Mutating a nanobody against a bacterial globin

A phenylalanine in a helix of this globin from a Rhodospirillaceae bacterium lies among methionine and leucine side chains, forming a hydrophobic patch flanked by charged residues. The binder is a nanobody, numbered sequentially along its chain like the target. All structures are predicted, and every outcome is computed from them rather than measured.

Target: MSTDLDFEAVAEAFYAALFREAPDVERLFRDETNKTVMFVNALESISGLERGDPHFADFMAMLGQRHRDIGITQQHLKAGWTAFNEALDVGGGNLTLPRRQFYRDAFKKLVAAMNYDPDDLH

Starting design: DVQLVESGGGLVNPGGSLRLSCAASGRAFRYHVLGWFRQAPGKEREFVVAIDHDGKTEDAVSLEGRFTISRDNAKNTVYLQINSLRPEDTAVYYCASGKKFWGFSLSEEGIYQYWGQGTLVTVSS

In silico complex, binder last:
């Protein structure tokens, strides 16, 4: 599913853009030593959602609530959207337009599964 | 996706030791949390021990440190060393692979996406 991405390069570009777009969320990562792992794990969660596994749907809903409990807002998800799109340009290599749209759609699915608004990311 | 196959279960005497292995398939093993759970007859499945991607471990306090997890990323394998076995350790032991996100502990069953079929450990009474 994700063999056409350089995960490390995409993750690095994502977090650089995210912290530029939403500096207030950077504090959540001060004690975390490997942001790449969290990024890869998020991408892998898409496969569980696509299979319709209710276990992963429940888990993603819980993850969303924990984000809200610490103050992550829809505006932060907008920043994440911008950062993700930028990361695909930098670290996505030779993605075709359909593959780029696949990853964009995947991000929206994660946002929806976390009970944020996938249609309010502009 | 990820498949997990446990091995090493069997019949052991009280006070003995046993080493369980769990062979994993899949490309993202080194990014996952690996854990061991067990289910005794008539009881709910319970957390035993887990190890994260950095090698940090979390174990169930009630097990008094008798259960040690290790991982070998080159072999895509996780191990459970069980020492000082007691009859109450009799259970089916499950290997699980999960994803670490901010705000979850390694003991939370919900982070584990992939599960093996289990291996039976029987401690004679």
């Amino acid at each position: 599913m994700s063999t056409d991405l350089d995960f490390e390069a995409v993750a690095e570009a994502f977090y650089a853009a995210l912290f530029r777009e939403a500096p207030d969320v950077e504090r959540l990562f001060r004690d975390e030593t490997n942001k790449t792992v969290m990024f890869v794990n998020a991408l892998e969660s898409i496969s569980g959602l696509e299979r319709g596994d209710p276990h992963f749907a429940d888990f993603m809903a819980m993850l969303g609530q924990r984000h809200r409990d610490i103050g992550i807002t829809q505006q932060h998800l907008k920043a994440g959207w911008t950062a993700f799109n930028e990361a695909l340009d930098v670290g996505g290599g030779n993605l075709t337009l359909p593959r780029r749209q696949f990853y964009r759609d995947a991000f929206k699915k994660l946002v929806a599964a976390m009970n944020y608004d996938p249609d309010d990311l502009h | 996706d990820v498949q997990l196959v446990e091995s090493g279960g069997g019949l052991v005497n009280p006070g003995g030791s046993l080493r369980l292995s769990c062979a994993a398939s899949g490309r993202a093993f080194r990014y996952h949390v690996l854990g061991w759970f067990r289910q005794a007859p008539g009881k709910e499945r319970e957390f035993v021990v887990a190890i994260d991607h950095d090698g940090k471990t979390e174990d169930a306090v009630s097990l008094e440190g008798r259960f040690t997890i290790s991982r070998d990323n080159a072999k895509n394998t996780v191990y459970l060393q069980i020492n000082s076995l007691r009859p109450e350790d009799t259970a089916v032991y499950y290997c699980a692979s999960g994803k670490k996100f901010w705000g979850f502990s390694l003991s939370e069953e919900g982070i584990y996406q992939y599960w093996g079929q289990g291996t039976l450990v029987t401690v004679s009474s």

That target residue is Phe59, and the binder's CDR3 loop covers it with Phe101, Phe104 and Ile111. CDR1 and CDR2 meet the target around Val37.

Trial 1. Arg30Tyr in CDR1 with His53Thr in CDR2 is predicted to be neutral. Tyr30 gives up a salt bridge to the target's Glu8 and only grazes Val37. Thr53 keeps the packing on Val37 and hydrogen-bonds to Asn34, while binder Tyr31 gains a backbone hydrogen bond to Asn41. Gains and losses may cancel, and the starting design remains the running best.

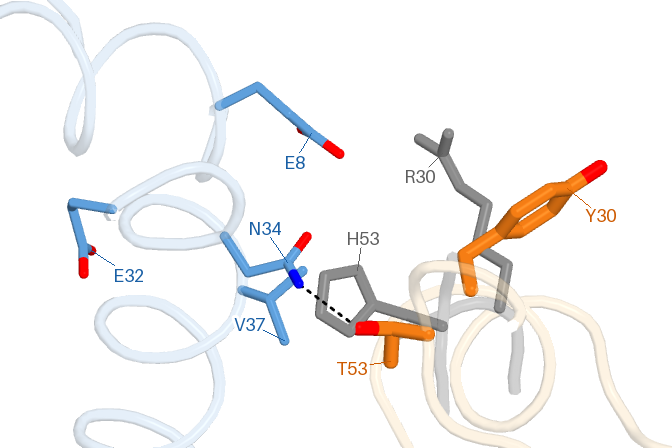
Arg30Tyr and His53Thr near target Glu8, Asn34 and Val37, with old side chains gray, new ones orange and target residues blue. Each close-up shows one of several predicted models, with close polar atoms joined by dashes; the text goes by what most predictions agree on, which may be fewer bonds.

Trial 2. Tyr31Met in CDR1 with Glu108Arg in CDR3 is predicted to be strongly deleterious. Tyr31 packs on the target's Val37 and Val40, and Glu108 forms a salt bridge with its Arg66. The variant cannot be placed reliably. Repulsion between arginines is plausible, but so is the loss of the ring, and both mutations are dropped.

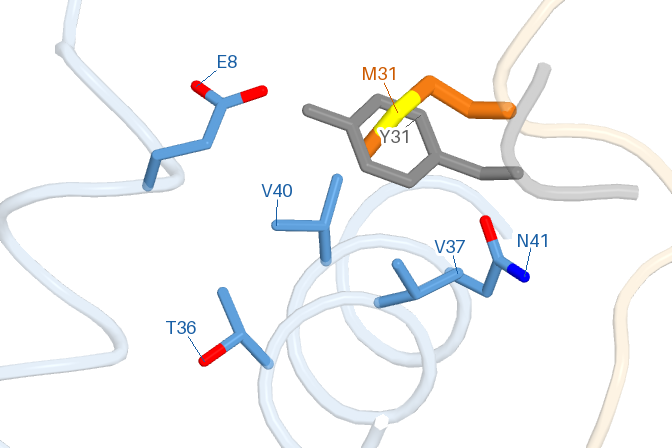
Tyr31Met beside target Val37, Val40 and Asn41.

Trial 3. With Ile111Tyr in CDR3, computed binding goes down. Isoleucine rests on the target's Phe59, whereas the tyrosine's position is uncertain. A long, flat ring may fit poorly where a compact branched side chain sits, and Ile111 stays.

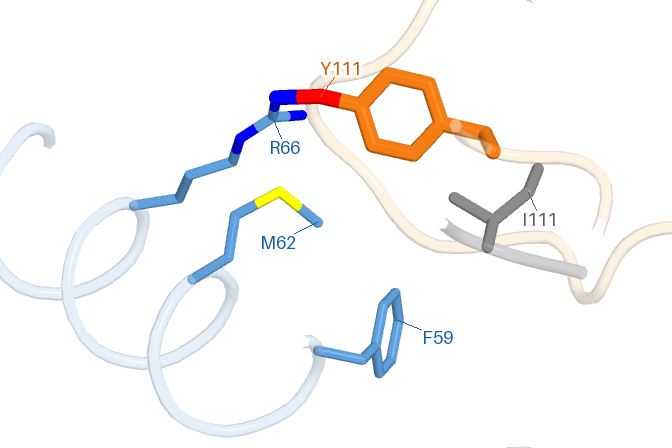
Ile111Tyr beside target Phe59, Met62 and Arg66.

Trial 4. Asp54Asn in CDR2 with Ile111Pro scores far below the running best and is discarded. Asp54 hydrogen-bonds to Thr33 in a target loop, and asparagine removes its charge. Proline shortens the side chain facing Phe59 and constrains the backbone. No dependable pose shows which matters more.

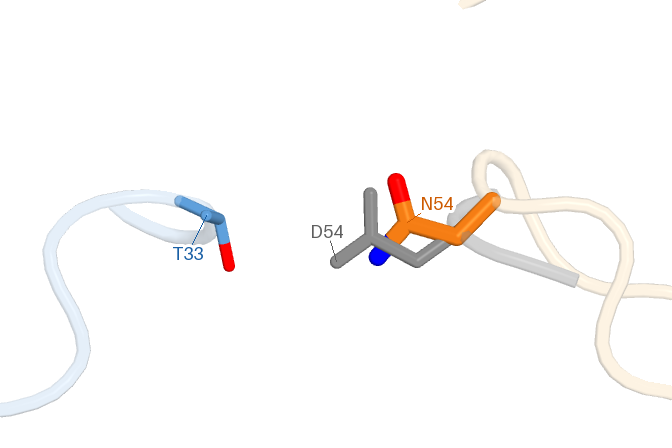
Asp54Asn beside target Thr33.

Trial 5. Arg27Leu in CDR1 with Glu108Asp is predicted to impair binding. Arg27 only brushes the target's Ser2 and Thr3. Aspartate keeps the charge at 108 but may be too short to reach Arg66. The variant's placement is unresolved, so this remains a guess, and neither mutation is kept.

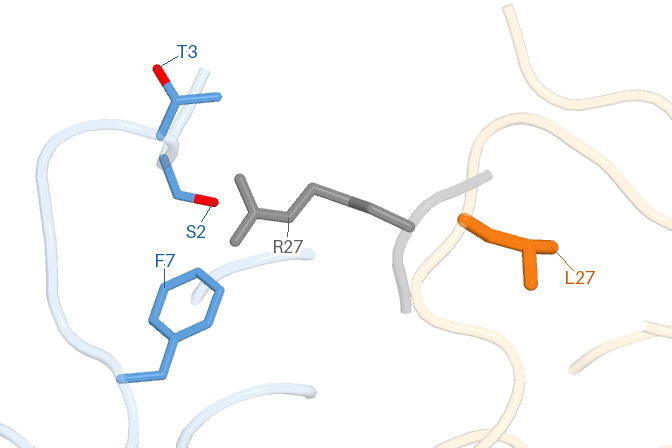
Arg27Leu near target Ser2, Thr3 and Phe7, with the variant laid onto the earlier design's pose.

Trial 6. Tyr31Ile with Lys99Arg in CDR3 scores below the running best and is set aside. Isoleucine offers the target's Val37 and Val40 less surface than tyrosine does. Arginine adds bulk where Lys99 packs on Asn41 and Glu44. Either could disturb the fit, but the new contacts cannot be trusted.

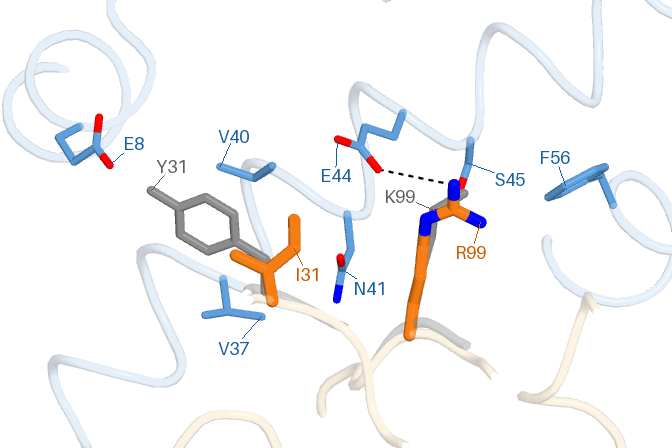
Tyr31Ile and Lys99Arg near target Val37, Val40, Asn41 and Glu44.

Trial 7. Phe104Val and Gln113Arg, both in CDR3, send computed binding sharply down. Phe104 spans the target's Phe59, Met62, Leu63 and Arg66, a surface valine is probably too small to cover. Gln113 packs on Phe56, and arginine brings charge there. The pair yields no convincing pose and is dropped, its effects unseparated.

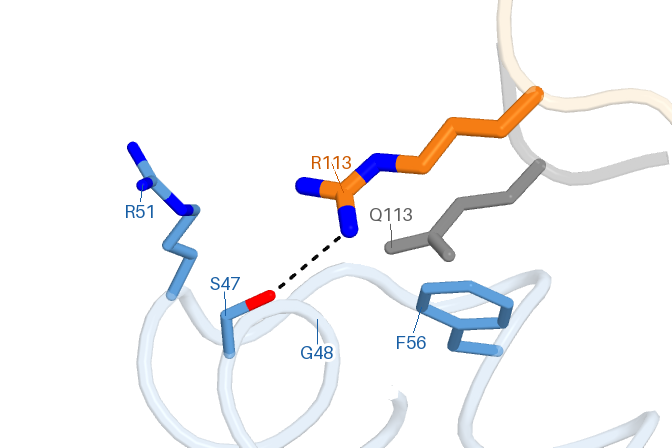
Gln113Arg beside target Arg51 and Phe56.

Trial 8. Tyr114Arg, at the end of CDR3, is predicted to be neutral. Tyrosine makes only glancing contact with the target's Arg51, and arginine finds no lasting partner. The position seems to contribute little in this design, and Tyr114 stays.

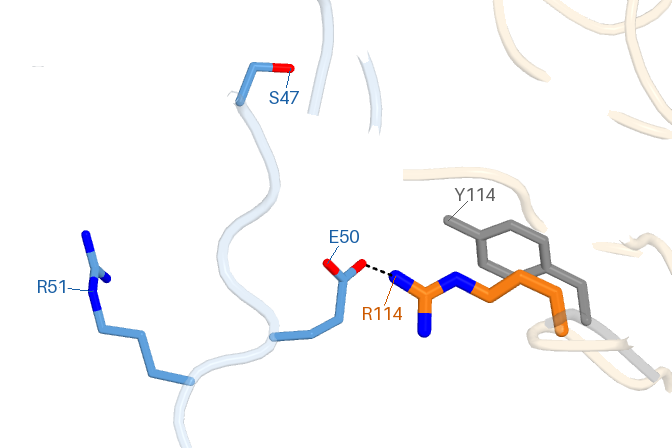
Tyr114Arg near target Ser47, Glu50 and Arg51.

Trial 9. Tyr31Leu with Tyr112Arg in CDR3 is predicted to be deleterious and is not kept. Tyr112 has no persistent target contact, though it could support its own loop, and the variant's pose is unclear. Leucine, like methionine and isoleucine, may not replace the ring against the target's Val37 and Val40, but each comes with another mutation.

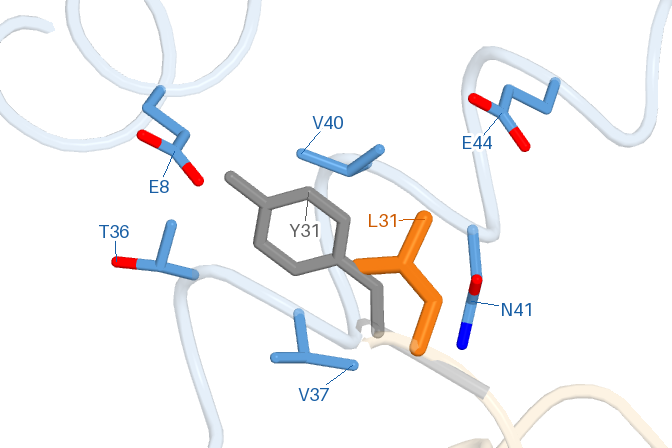
Tyr31Leu beside target Val37, Val40 and Asn41.

Trial 10. Asp54Tyr scores below the running best. It puts a bulky ring in place of the carboxylate that hydrogen-bonds to the target's Thr33, and leaves the binder's placement in doubt. A short acidic side chain may suit this loop better, and Asp54 is retained.

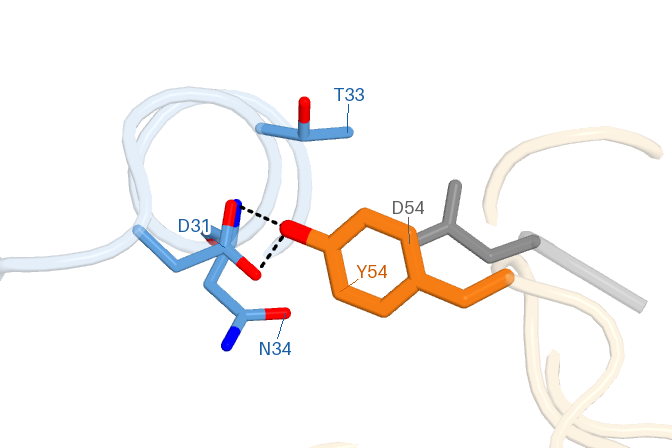
Asp54Tyr near target Asp31, Thr33 and Asn34.

Trial 11. Ala28Thr in CDR1 with Gly110Pro in CDR3 is predicted to improve binding. Alanine hardly reaches the target's Glu44, while threonine packs on it and forms a hydrogen bond. Gly110 skims Phe59, whereas proline packs on Met62 and may stiffen the loop. Either added contact could explain the gain, and both mutations enter the running best.

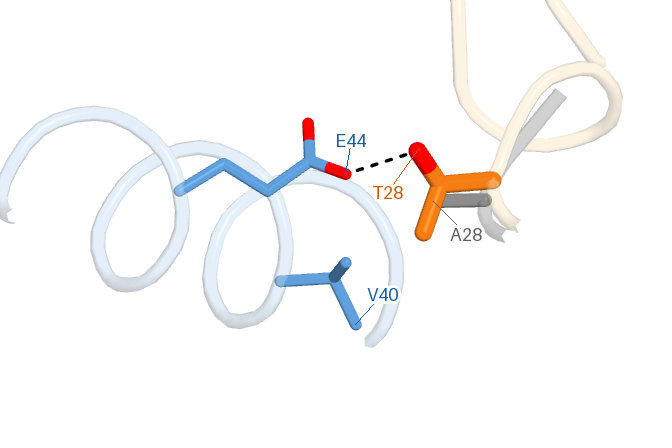
Ala28Thr beside target Val40 and Glu44.

Trial 12. Asp54Glu with Phe101Tyr in CDR3 is predicted to impair binding. Asp54 no longer holds a steady target contact in the running best, while Phe101 packs on the target's Asn41, Ala42, Phe59 and Leu63. A hydroxyl may be hard to bury there, although the longer acid could also contribute. The pose is unreliable, and both are discarded.

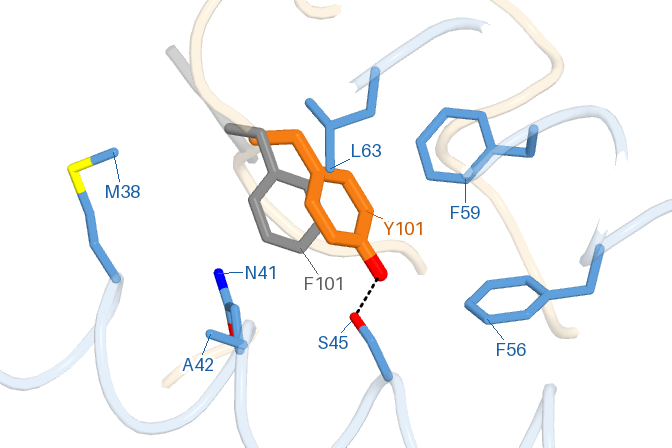
Phe101Tyr among target Asn41, Ala42, Phe59 and Leu63.

Trial 13. Thr28Leu with Lys100Leu in CDR3 scores above the running best and replaces it. The binder's Leu28 loses the hydrogen bond to Glu44 but still packs there and now reaches the target's Phe7, suggesting that nonpolar reach can stand in for that bond. Lys100 has a backbone hydrogen bond to Asn41, whereas Leu100 only lightly meets Met38 and Asn41. The credit cannot be divided.

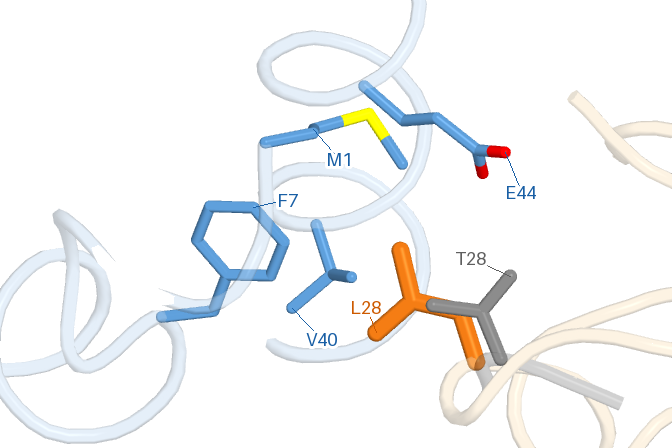
Thr28Leu beside target Phe7, Val40 and Glu44.

Trial 14. Lys99Gly is predicted to be beneficial and is carried forward. Glycine gives up lysine's packing on the target's Asn41 and Glu44, just skimming Asn41, and binder Phe101 loses its packing on Ala42. In exchange, Leu100 settles on Asn34 and Met38, and Arg27 on Thr3. Removing a long side chain may let the loop reseat, consistent with the poorer result of the arginine pair.

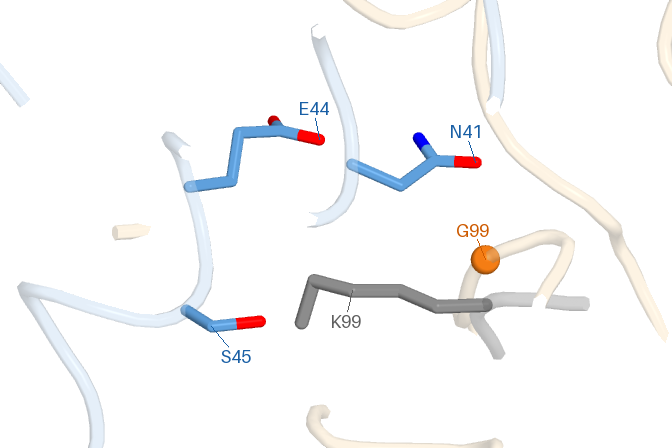
Lys99Gly near target Asn41, Glu44 and Ser45.

Trial 15. Ile111Val makes computed binding go down and is not kept. Valine still packs on the target's Phe59, while binder Arg27 loses its packing on Thr3. These contacts do not clearly explain the drop. With tyrosine also scoring lower, the position appears sensitive to size and shape.

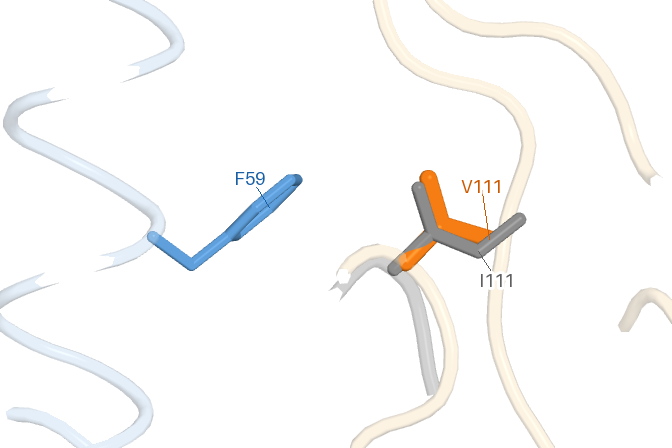
Ile111Val beside target Phe59.

The overall best comes from trial 14. It carries Ala28Leu, Lys99Gly, Lys100Leu and Gly110Pro, and scores far above the start with a confidently predicted interface.

Final design: DVQLVESGGGLVNPGGSLRLSCAASGRLFRYHVLGWFRQAPGKEREFVVAIDHDGKTEDAVSLEGRFTISRDNAKNTVYLQINSLRPEDTAVYYCASGGLFWGFSLSEEPIYQYWGQGTLVTVSS

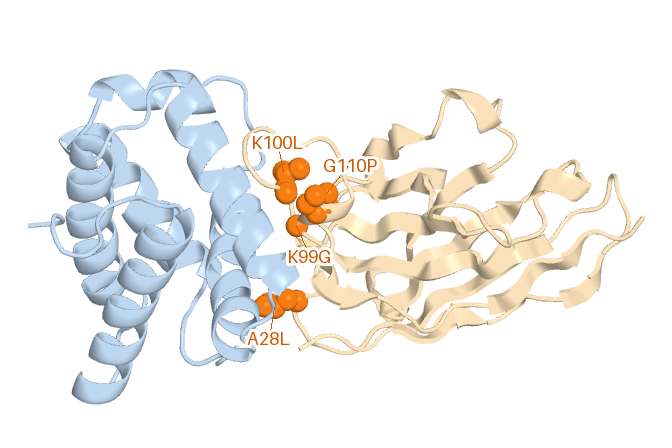
The final complex, with the target pale blue, the binder pale orange and side chains that differ from the start as orange spheres.

The predictions favor a hydrophobic CDR3 against the target's helices. Binder Phe101, Phe104, Pro110 and Ile111 cover the patch of Phe59, Met62 and Leu63, while Trp102, never varied, packs on Met38 and Ile70. Glycine is favored at 99, beside a leucine at 100 that packs on Asn34, Val37 and Met38. In CDR1, the favored design has leucine at 28 reaching the target's Phe7 and Glu44, and tyrosine at 31 over Val37 and Val40. Around these, binder Glu108 pairs with Arg66, Asp1 with Arg51 and Arg30 with Glu8, though the last seems replaceable.

The clearest things to avoid are tyrosine or valine at binder position 111, tyrosine at 54 and lysine at 99. On evidence from paired mutations only, the predictions also disfavor aliphatic residues at 31, a hydroxyl on the ring at 101, a small side chain at 104, and shortening or reversing the acid at 108.